# Review of antibody variants against YtxJ

An arginine on a loop of YtxJ, a bacillithiol system redox-active protein from Bacillales, lay where both chains of the starting antibody Fv met their target. All structures and outcomes here were computed, and none was checked by experiment.

Target sequence: MKGYEEVTSVNQWKDILEESKKQQVLLLKHSTTCPVSAHAYREFTSFDSPIKTYLVKVIESRAVSNEIGNDLAIRHESPQVFLITNGNAIWSASHWKITKKEMEKAVESI

Starting design: VH: QVQLVQSGAEVKKPGASVKVSCKGSGYTFIDYATHWVRQAPGQRLEWIGEIILHLGLIKYNQKFKGRVTLTVDISASTAYMELSSLRSEDTAVYYCARMEAYSSEVPGMDIWGQGTLVTVSS VL: DVVMTQSPLSLPVTPGEPASISCRSSQSLQLSPGNDKLNWYLQKPGQSPQLLIYGASNRFSGVPDRFSGSGSGTDFTLKISRVEAEDVGVYYCMQNLYSPPTFGQGTKVEIK

Modelled complex:
């Protein structure tokens, strides 16, 4: 089992938003061509997440990435990770601050 | 050495369009988002939008309701903001500014253009 | 949009004395501890804005240490420990967490 499910459609994202009303979810906005995002990806995949975990590729799935920004009302950054509950981001980190340790702390404090 | 240089002041009639240029120098242009901000006389700064060329991302403040278009010319290291259907309340100084696209070391608009006064009057 | 409210809007100061500017946001600017997306800018007369403080409390390169930022969540403060003549201008806070980014009304600092 890979540590995450890739989100490639707006309908998948809307389902994840609904799922976030029942359980918390973790979602990474990832750029496949960006060295900072490559670092964040390694940290993200090294984290053994106890909650449902998702990834969106911001260039390949731009419509999904834009809709996430619209639904959460949070300014786009890449890489960027969210902890989502009840349709809202309750924690976020961007760029070099995306680390296994910070994600563990965020999920633990639930 | 790092600078953003904008095009000169413009006087326009209501209903016209204006295109402001912003040329960057002294840095790697595609590593930064270009932001646009305006300031009407006696009013607060107002964010217009941003363009992050490497990601192909363009975001607009919805308040402008599709009247604004942001573009870039990579070969000229120049960003452009075009505002259409001008109204008298669009009279303002228009600024471009840069912000790092990939790093969170300085998450702010660290270098600003000199501003371009756009006056809309009948 | 997140509303940013500054106080006071006008701040006459005597050179050498401290100054304090408050900024309040309509929503929390903290999505992780120690990561408040609040910036301070200074616009000197006739000039473009310049970045002073980012992340609520970090001085931008070249900014004198008489400037300091503090606060978290919804309440933030910019302090100038000893105002100098070159510090006159309009100070703006800006939130950079929610889209669109939004600015406060500005606080005009002037000598007198």
């Amino acid at each position: 089992m890979k540590g995450y499910e890739e989100v490639t459609s707006v309908n998948q994202w809307k389902d994840i938003l609904e799922e976030s009303k029942k359980q918390q979810v973790l979602l990474l906005k990832h750029s496949t061509t960006c060295p900072v995002s490559a670092h964040a990806y390694r940290e993200f995949t090294s984290f053994d997440s106890p909650i449902k975990t998702y990834l969106v590729k911001v260039i390949e799935s731009r419509a999904v990435s834009n809709e996430i920004g619209n639904d959460l009302a949070i300014r786009h950054e890449s890489p960027q990770v969210f902890l989502i509950t009840n349709g809202n981001a309750i924690w976020s980190a961007s760029h070099w601050k995306i680390t296994k340790k910070e994600m563990e702390k965020a999920v633990e404090s639930i | 050495q790092v600078q953003l240089v904008q095009s000169g002041a413009e006087v326009k009639k209501p209903g016209a369009s204006v295109k402001v240029s912003c040329k960057g120098s002294g840095y790697t242009f595609i590593d930064y988002a270009t932001h646009w901000v305006r300031q009407a006389p006696g009013q607060r700064l107002e964010w217009i939008g941003e363009i992050i060329l490497h990601l192909g991302l363009i975001k607009y403040n919805q308040k402008f309701k599709g009247r604004v278009t942001l573009t870039v010319d990579i070969s000229a290291s120049t960003a452009y903001m075009e505002l259409s259907s001008l109204r008298s309340e669009d009279t303002a100084v228009y600024y471009c500014a840069r912000m790092e696209a990939y790093s969170s070391e300085v998450p702010g608009m660290d270098i600003w253009g000199q501003g371009t006064l756009v006056t809309v009057s009948s | 949009d997140v509303v940013m409210t500054q106080s006071p809007l006008s701040l006459p100061v005597t050179p050498g004395e401290p100054a304090s500017i408050s900024c309040r946001s309509s929503q929390s600017l903290q999505l992780s501890p120690g990561n408040d997306k609040l910036n301070w800018y200074l616009q000197k007369p006739g000039q473009s804005p310049q970045l002073l403080i980012y992340g609520a409390s970090n001085r931008f390169s070249g900014v004198p240490d008489r400037f300091s930022g503090s606060g978290s969540g919804t309440d933030f403060t910019l302090k100038i420990s000893r105002v100098e003549a070159e510090d006159v201008g309009v100070y703006y806070c800006m939130q950079n967490l929610y889209s669109p980014p939004t600015f406060g009304q500005g606080t005009k600092v002037e000598i007198k």

Antibody residues are marked HC (heavy chain) or LC (light chain) and numbered sequentially along each chain. That arginine, target R75, formed a salt bridge with HC E50 and a backbone hydrogen bond with LC L97. CDR-H2 also reached target I59, R62, N70 and H76, CDR-H3 met target C34 and H95, and CDR-L1 lay along the strand carrying target W91 and S92.

1. Mutating S to W at LC position 32 decreased predicted affinity sharply. The serine had rested against target W91 and hydrogen-bonded to the backbone of target S92. The variant could not be placed reliably on the target, perhaps because an indole was too bulky beside this strand. Serine stayed.

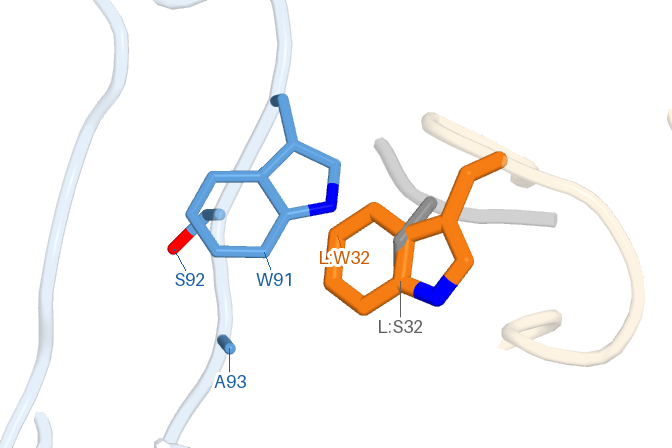
LC S to W at position 32, with the old side chain in gray, the new one in orange and target W91, S92 and A93 in blue. Only one of the repeated predictions is pictured each time, with dashes for its possible hydrogen bonds; the text goes by what most predictions agree on, which may be fewer bonds.

2. L to F at HC position 57 was expected to hurt binding. The leucine had packed against target H76, but the variant's binding geometry was too uncertain to show what the ring did. The starting design remained the best so far.

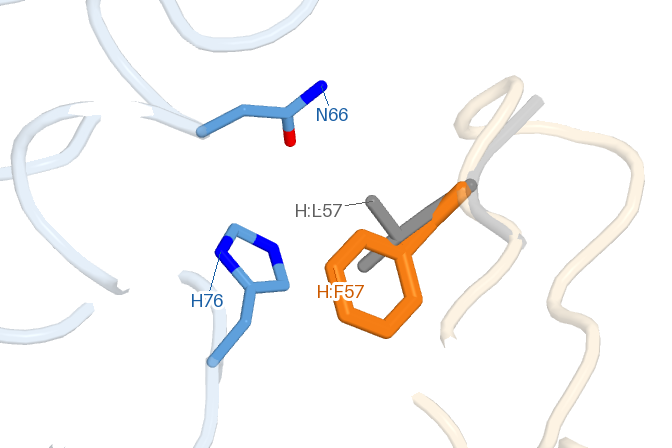
HC L to F at position 57, laid onto the earlier design's pose, with target N66 and H76.

3. S to G at HC position 103 left predicted affinity about the same. The serine had only grazed target H95, and glycine brushed target V36, S78, H95 and W96 just as lightly. HC L55 lost its backbone hydrogen bond to target R62. The mutation was not kept.

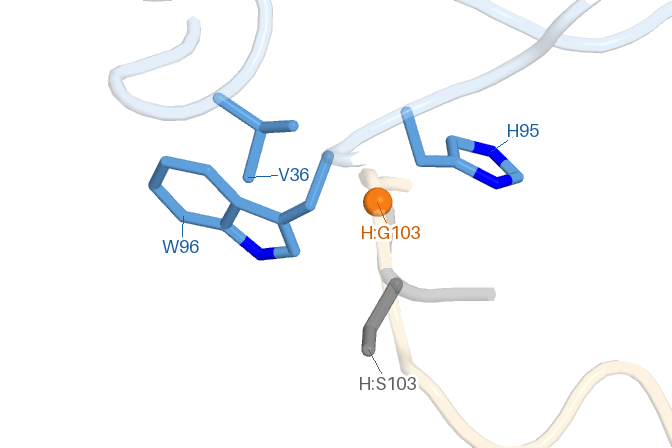
HC S to G at position 103, near target V36, H95 and W96.

4. With L to D at HC position 55, predicted affinity increased greatly. The leucine had leaned on target I59, with a backbone hydrogen bond to target R62. Aspartate kept that bond, packed against target V58, and added a salt bridge with R62 and a hydrogen bond to target H76. A carboxylate probably suited these polar neighbours better than a hydrocarbon did. Elsewhere, HC A101 gained a backbone hydrogen bond to target H95, while LC N35 came off target K97. This became the best design so far.

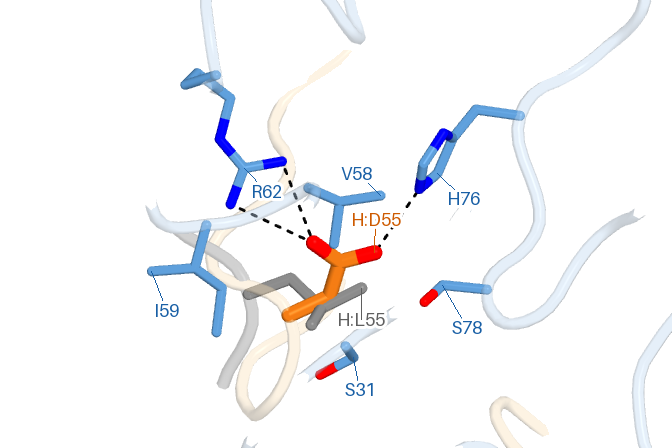
HC L to D at position 55, among target S31, V58, I59, R62, H76 and S78.

5. L to F at HC position 57, now alongside HC D55, was expected to help binding. Like leucine, phenylalanine lay against target H76, although HC D55 lost its salt bridge with target R62. Given the result of variant 2, any advantage of an aromatic ring beside the histidine apparently depended on the residue at HC position 55. The mutation was carried forward.

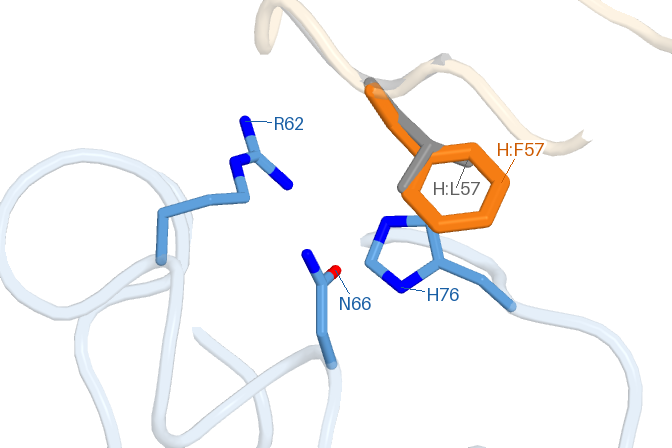
HC L to F at position 57, with target R62, N66 and H76.

6. Predicted affinity held steady after L to I at LC position 31. Leucine had spanned target I74 and A89 through S92. Isoleucine covered only W91 and S92 but made a backbone hydrogen bond with the latter, while LC K37 lost its salt bridge with target E77. Gains and losses may have cancelled, and leucine stayed.

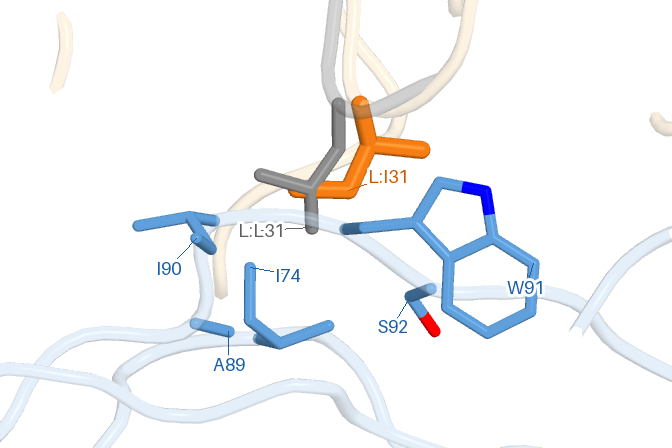
LC L to I at position 31, beside target I74 and A89 through S92.

7. S to D at LC position 32 was expected to make little difference. Serine's packing against target W91 gave way to glancing contact with target W91, S92 and K97, with no salt bridge to the lysine. Target R75 gained a hydrogen bond from HC H35 and lost its packing with LC N96. The variant was set aside.

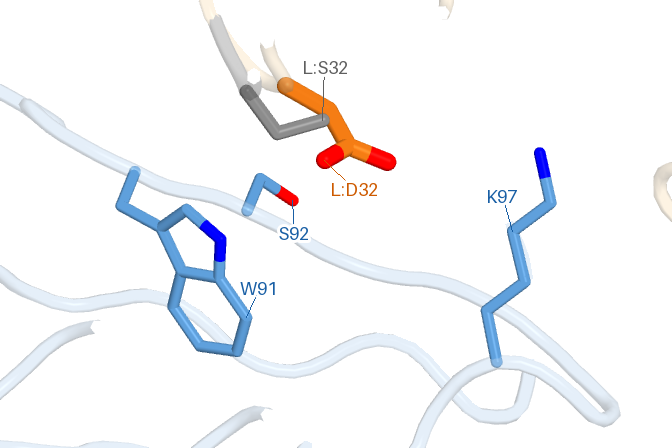
LC S to D at position 32, near target W91, S92 and K97.

8. Changing L to Y at LC position 31 scarcely moved predicted affinity. Tyrosine gave up leucine's contacts with target I74 and A89 through W91 and settled along target S92 through S94. It hydrogen-bonded to target Q80 and S94 and paired backbones with S92, which plausibly offset the lost hydrophobic contact. Leucine was retained.

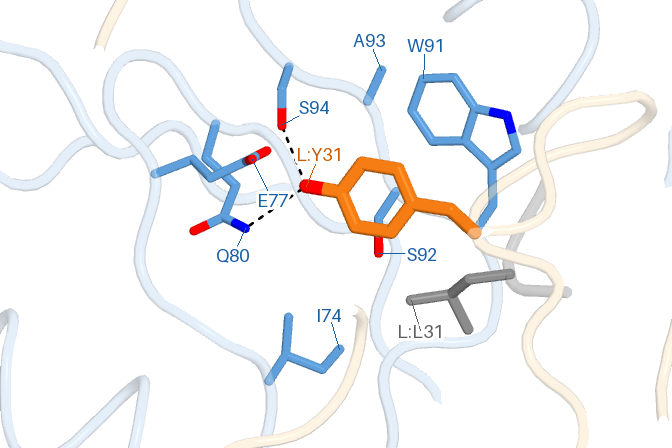
LC L to Y at position 31, with target I74, E77, Q80 and W91 through S94.

9. Y to E at LC position 98 decreased predicted affinity. The tyrosine had covered target A73 and I74, whereas glutamate reached only A73 and was probably a poor partner for the nonpolar isoleucine. HC H54 and D55 gained polar contacts, but hydrogen bonds from HC K59 to target N70 and from HC S103 to target H95 disappeared. The mutation was dropped.

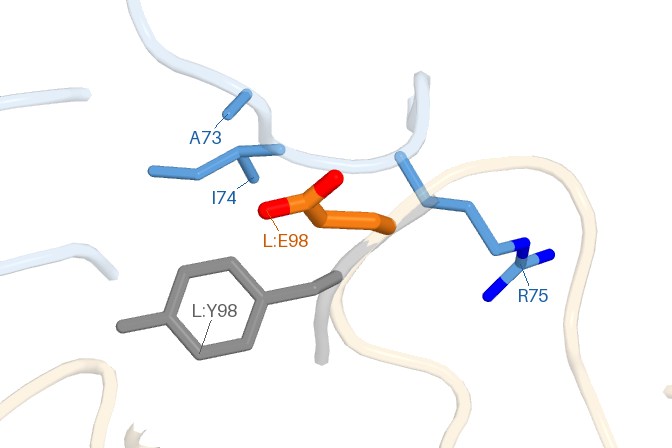
LC Y to E at position 98, beside target A73, I74 and R75.

10. F to Q at HC position 57 was expected to hurt binding. Glutamine still lay against target H76 and added hydrogen bonds to target R62 and N66, while HC S103 lost its backbone bond to target H95. Polar groups must shed water to pair up, so the new bonds may not have repaid the loss of the ring. Phenylalanine stayed.

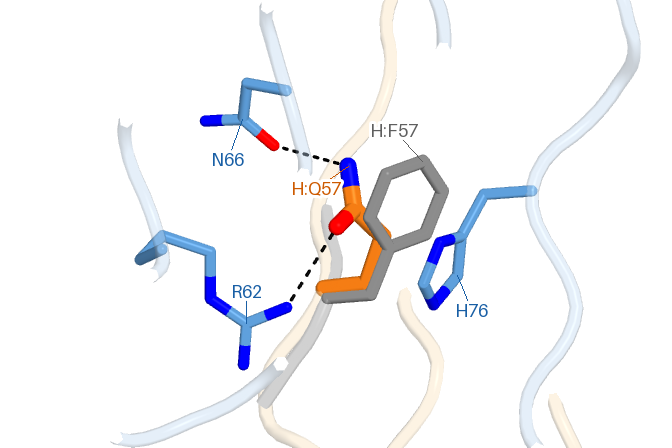
HC F to Q at position 57, with target R62, N66 and H76.

11. Predicted affinity was essentially unchanged by G to S at HC position 56. Both residues merely skimmed target R62. HC H35 gained a hydrogen bond to target R75 as HC S103 lost its bond to target H95, and glycine was kept.

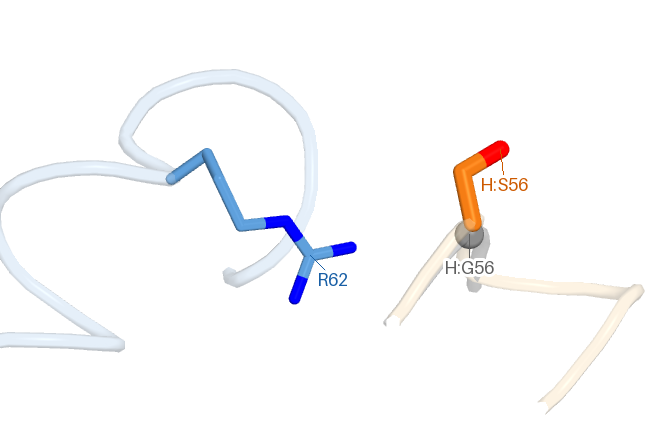
HC G to S at position 56, near target R62.

12. A to H at HC position 101 was expected neither to help nor to hurt. Histidine preserved alanine's backbone hydrogen bond to target H95 and added packing against target E77 and S78. HC D55 regained its salt bridge with target R62 but left target I59, and HC S103 lost its bond to H95. These shifts seemed to balance, and alanine remained.

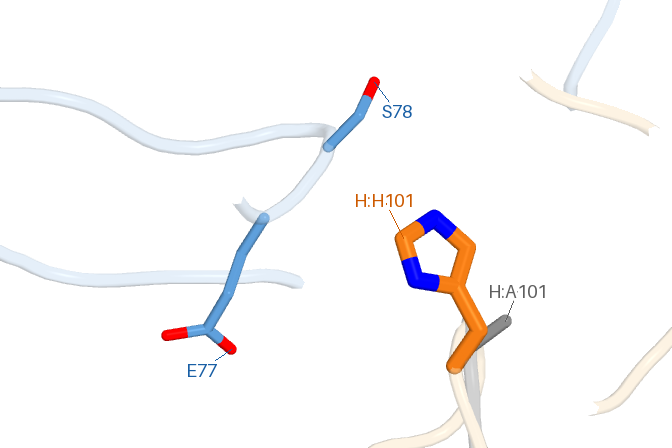
HC A to H at position 101, beside target E77 and S78.

13. Y to F at LC position 98 gave similar predicted affinity. Phenylalanine lost tyrosine's contact with target A73 but held on to target I74. Together with the glutamate variant, this suggested that a ring against I74 mattered more than the hydroxyl. Tyrosine stayed.

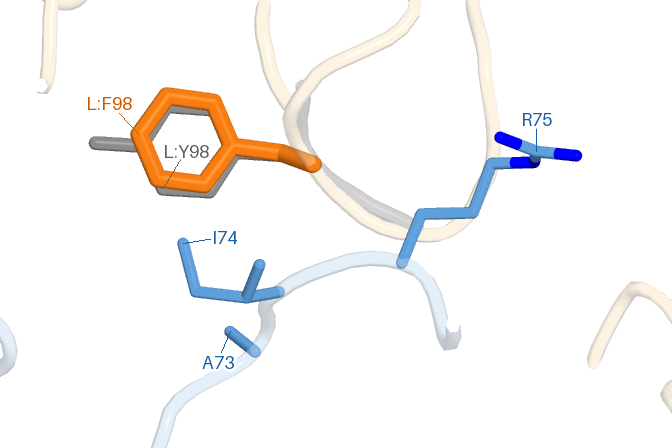
LC Y to F at position 98, with target A73, I74 and R75.

14. Y to M at HC position 102 increased predicted affinity. Tyrosine had touched target C34 and V36, while methionine packed against C34 alone, and HC D55 gained a hydrogen bond to target S78. The flexible thioether may have fitted the cysteine more comfortably, though the contacts did not settle the cause. This became the best design so far.

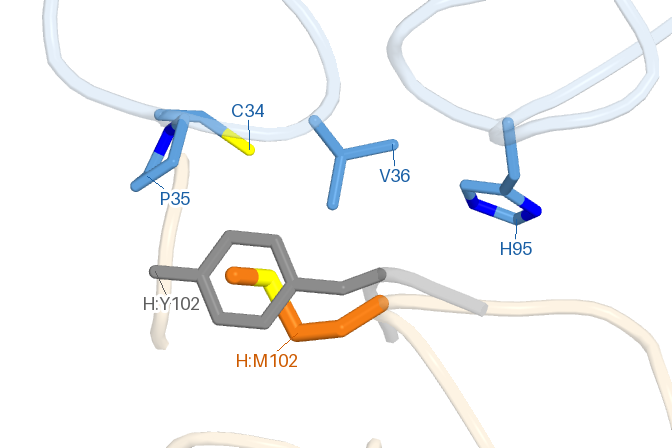
HC Y to M at position 102, among target C34, P35, V36 and H95.

15. After L to F at LC position 31, predicted affinity decreased. Both residues contacted target I74 and A89, but phenylalanine exchanged target I90 for W91 and S92. The contacts offered no clear explanation, and neither did size, since tyrosine had been tolerated in an earlier design. Leucine was kept.

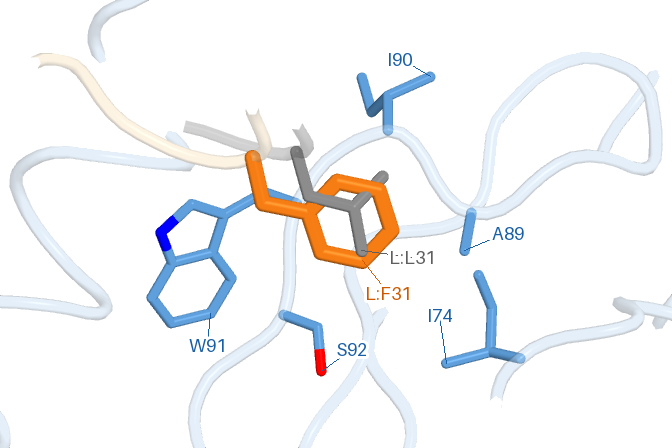
LC L to F at position 31, beside target I74 and A89 through S92.

16. E to Y at HC position 50 was expected to hurt binding severely. Glutamate had formed the salt bridge with target R75, and the variant yielded no trustworthy model of the complex. Lost charge pairing, added bulk or both were the likely cause. Glutamate stayed.

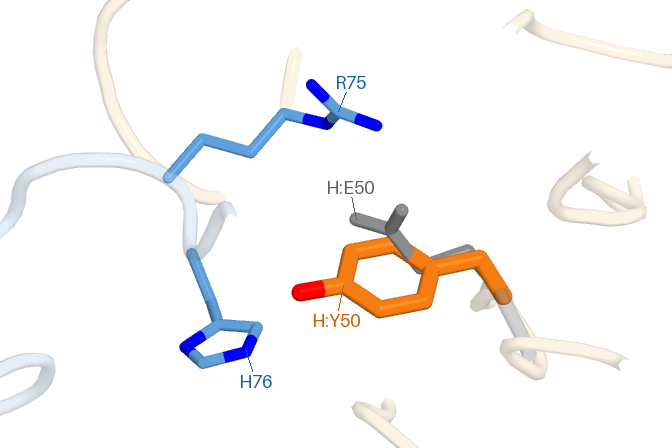
HC E to Y at position 50, laid onto the earlier design's pose, with target R75 and H76.

Variant 14 was the best overall, combining L to D at HC position 55, L to F at HC position 57 and Y to M at HC position 102. Its interface was modelled with confidence, and its predicted affinity was far above that of the start.

Final design: VH: QVQLVQSGAEVKKPGASVKVSCKGSGYTFIDYATHWVRQAPGQRLEWIGEIILHDGFIKYNQKFKGRVTLTVDISASTAYMELSSLRSEDTAVYYCARMEAMSSEVPGMDIWGQGTLVTVSS VL: DVVMTQSPLSLPVTPGEPASISCRSSQSLQLSPGNDKLNWYLQKPGQSPQLLIYGASNRFSGVPDRFSGSGSGTDFTLKISRVEAEDVGVYYCMQNLYSPPTFGQGTKVEIK

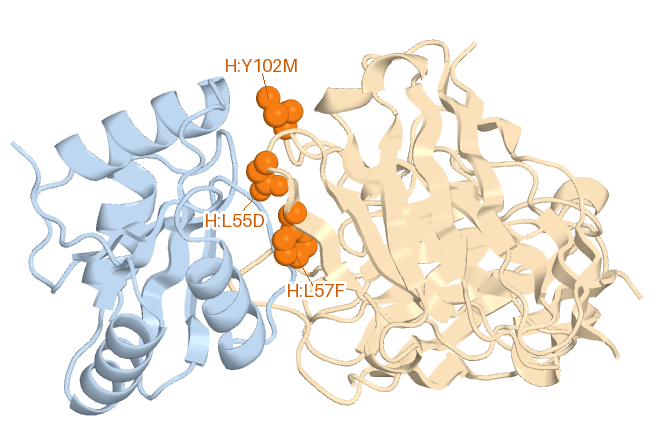
The final complex, with the target in pale blue, the binder in pale orange and the side chains that differ from the start as orange spheres.

The predictions favored acidic side chains at HC position 50, facing target R75, and at HC position 55, among target R62, H76 and S78. With that aspartate present, they preferred phenylalanine at HC position 57 against target H76. They also favored methionine at HC position 102 against target C34 and an aromatic ring at LC position 98 against target I74, while leucine, isoleucine and tyrosine served comparably at LC position 31. Contacts at positions never varied supported the modelled interface, including LC K37 with target E77, HC K59 with target N70, and the CDR-L3 backbone with target A73 and R75. Extra contacts alone did not reliably raise predicted affinity. The predictions argued most strongly against tyrosine at HC position 50 and tryptophan at LC position 32, and also against glutamine at HC position 57, glutamate at LC position 98 and phenylalanine at LC position 31.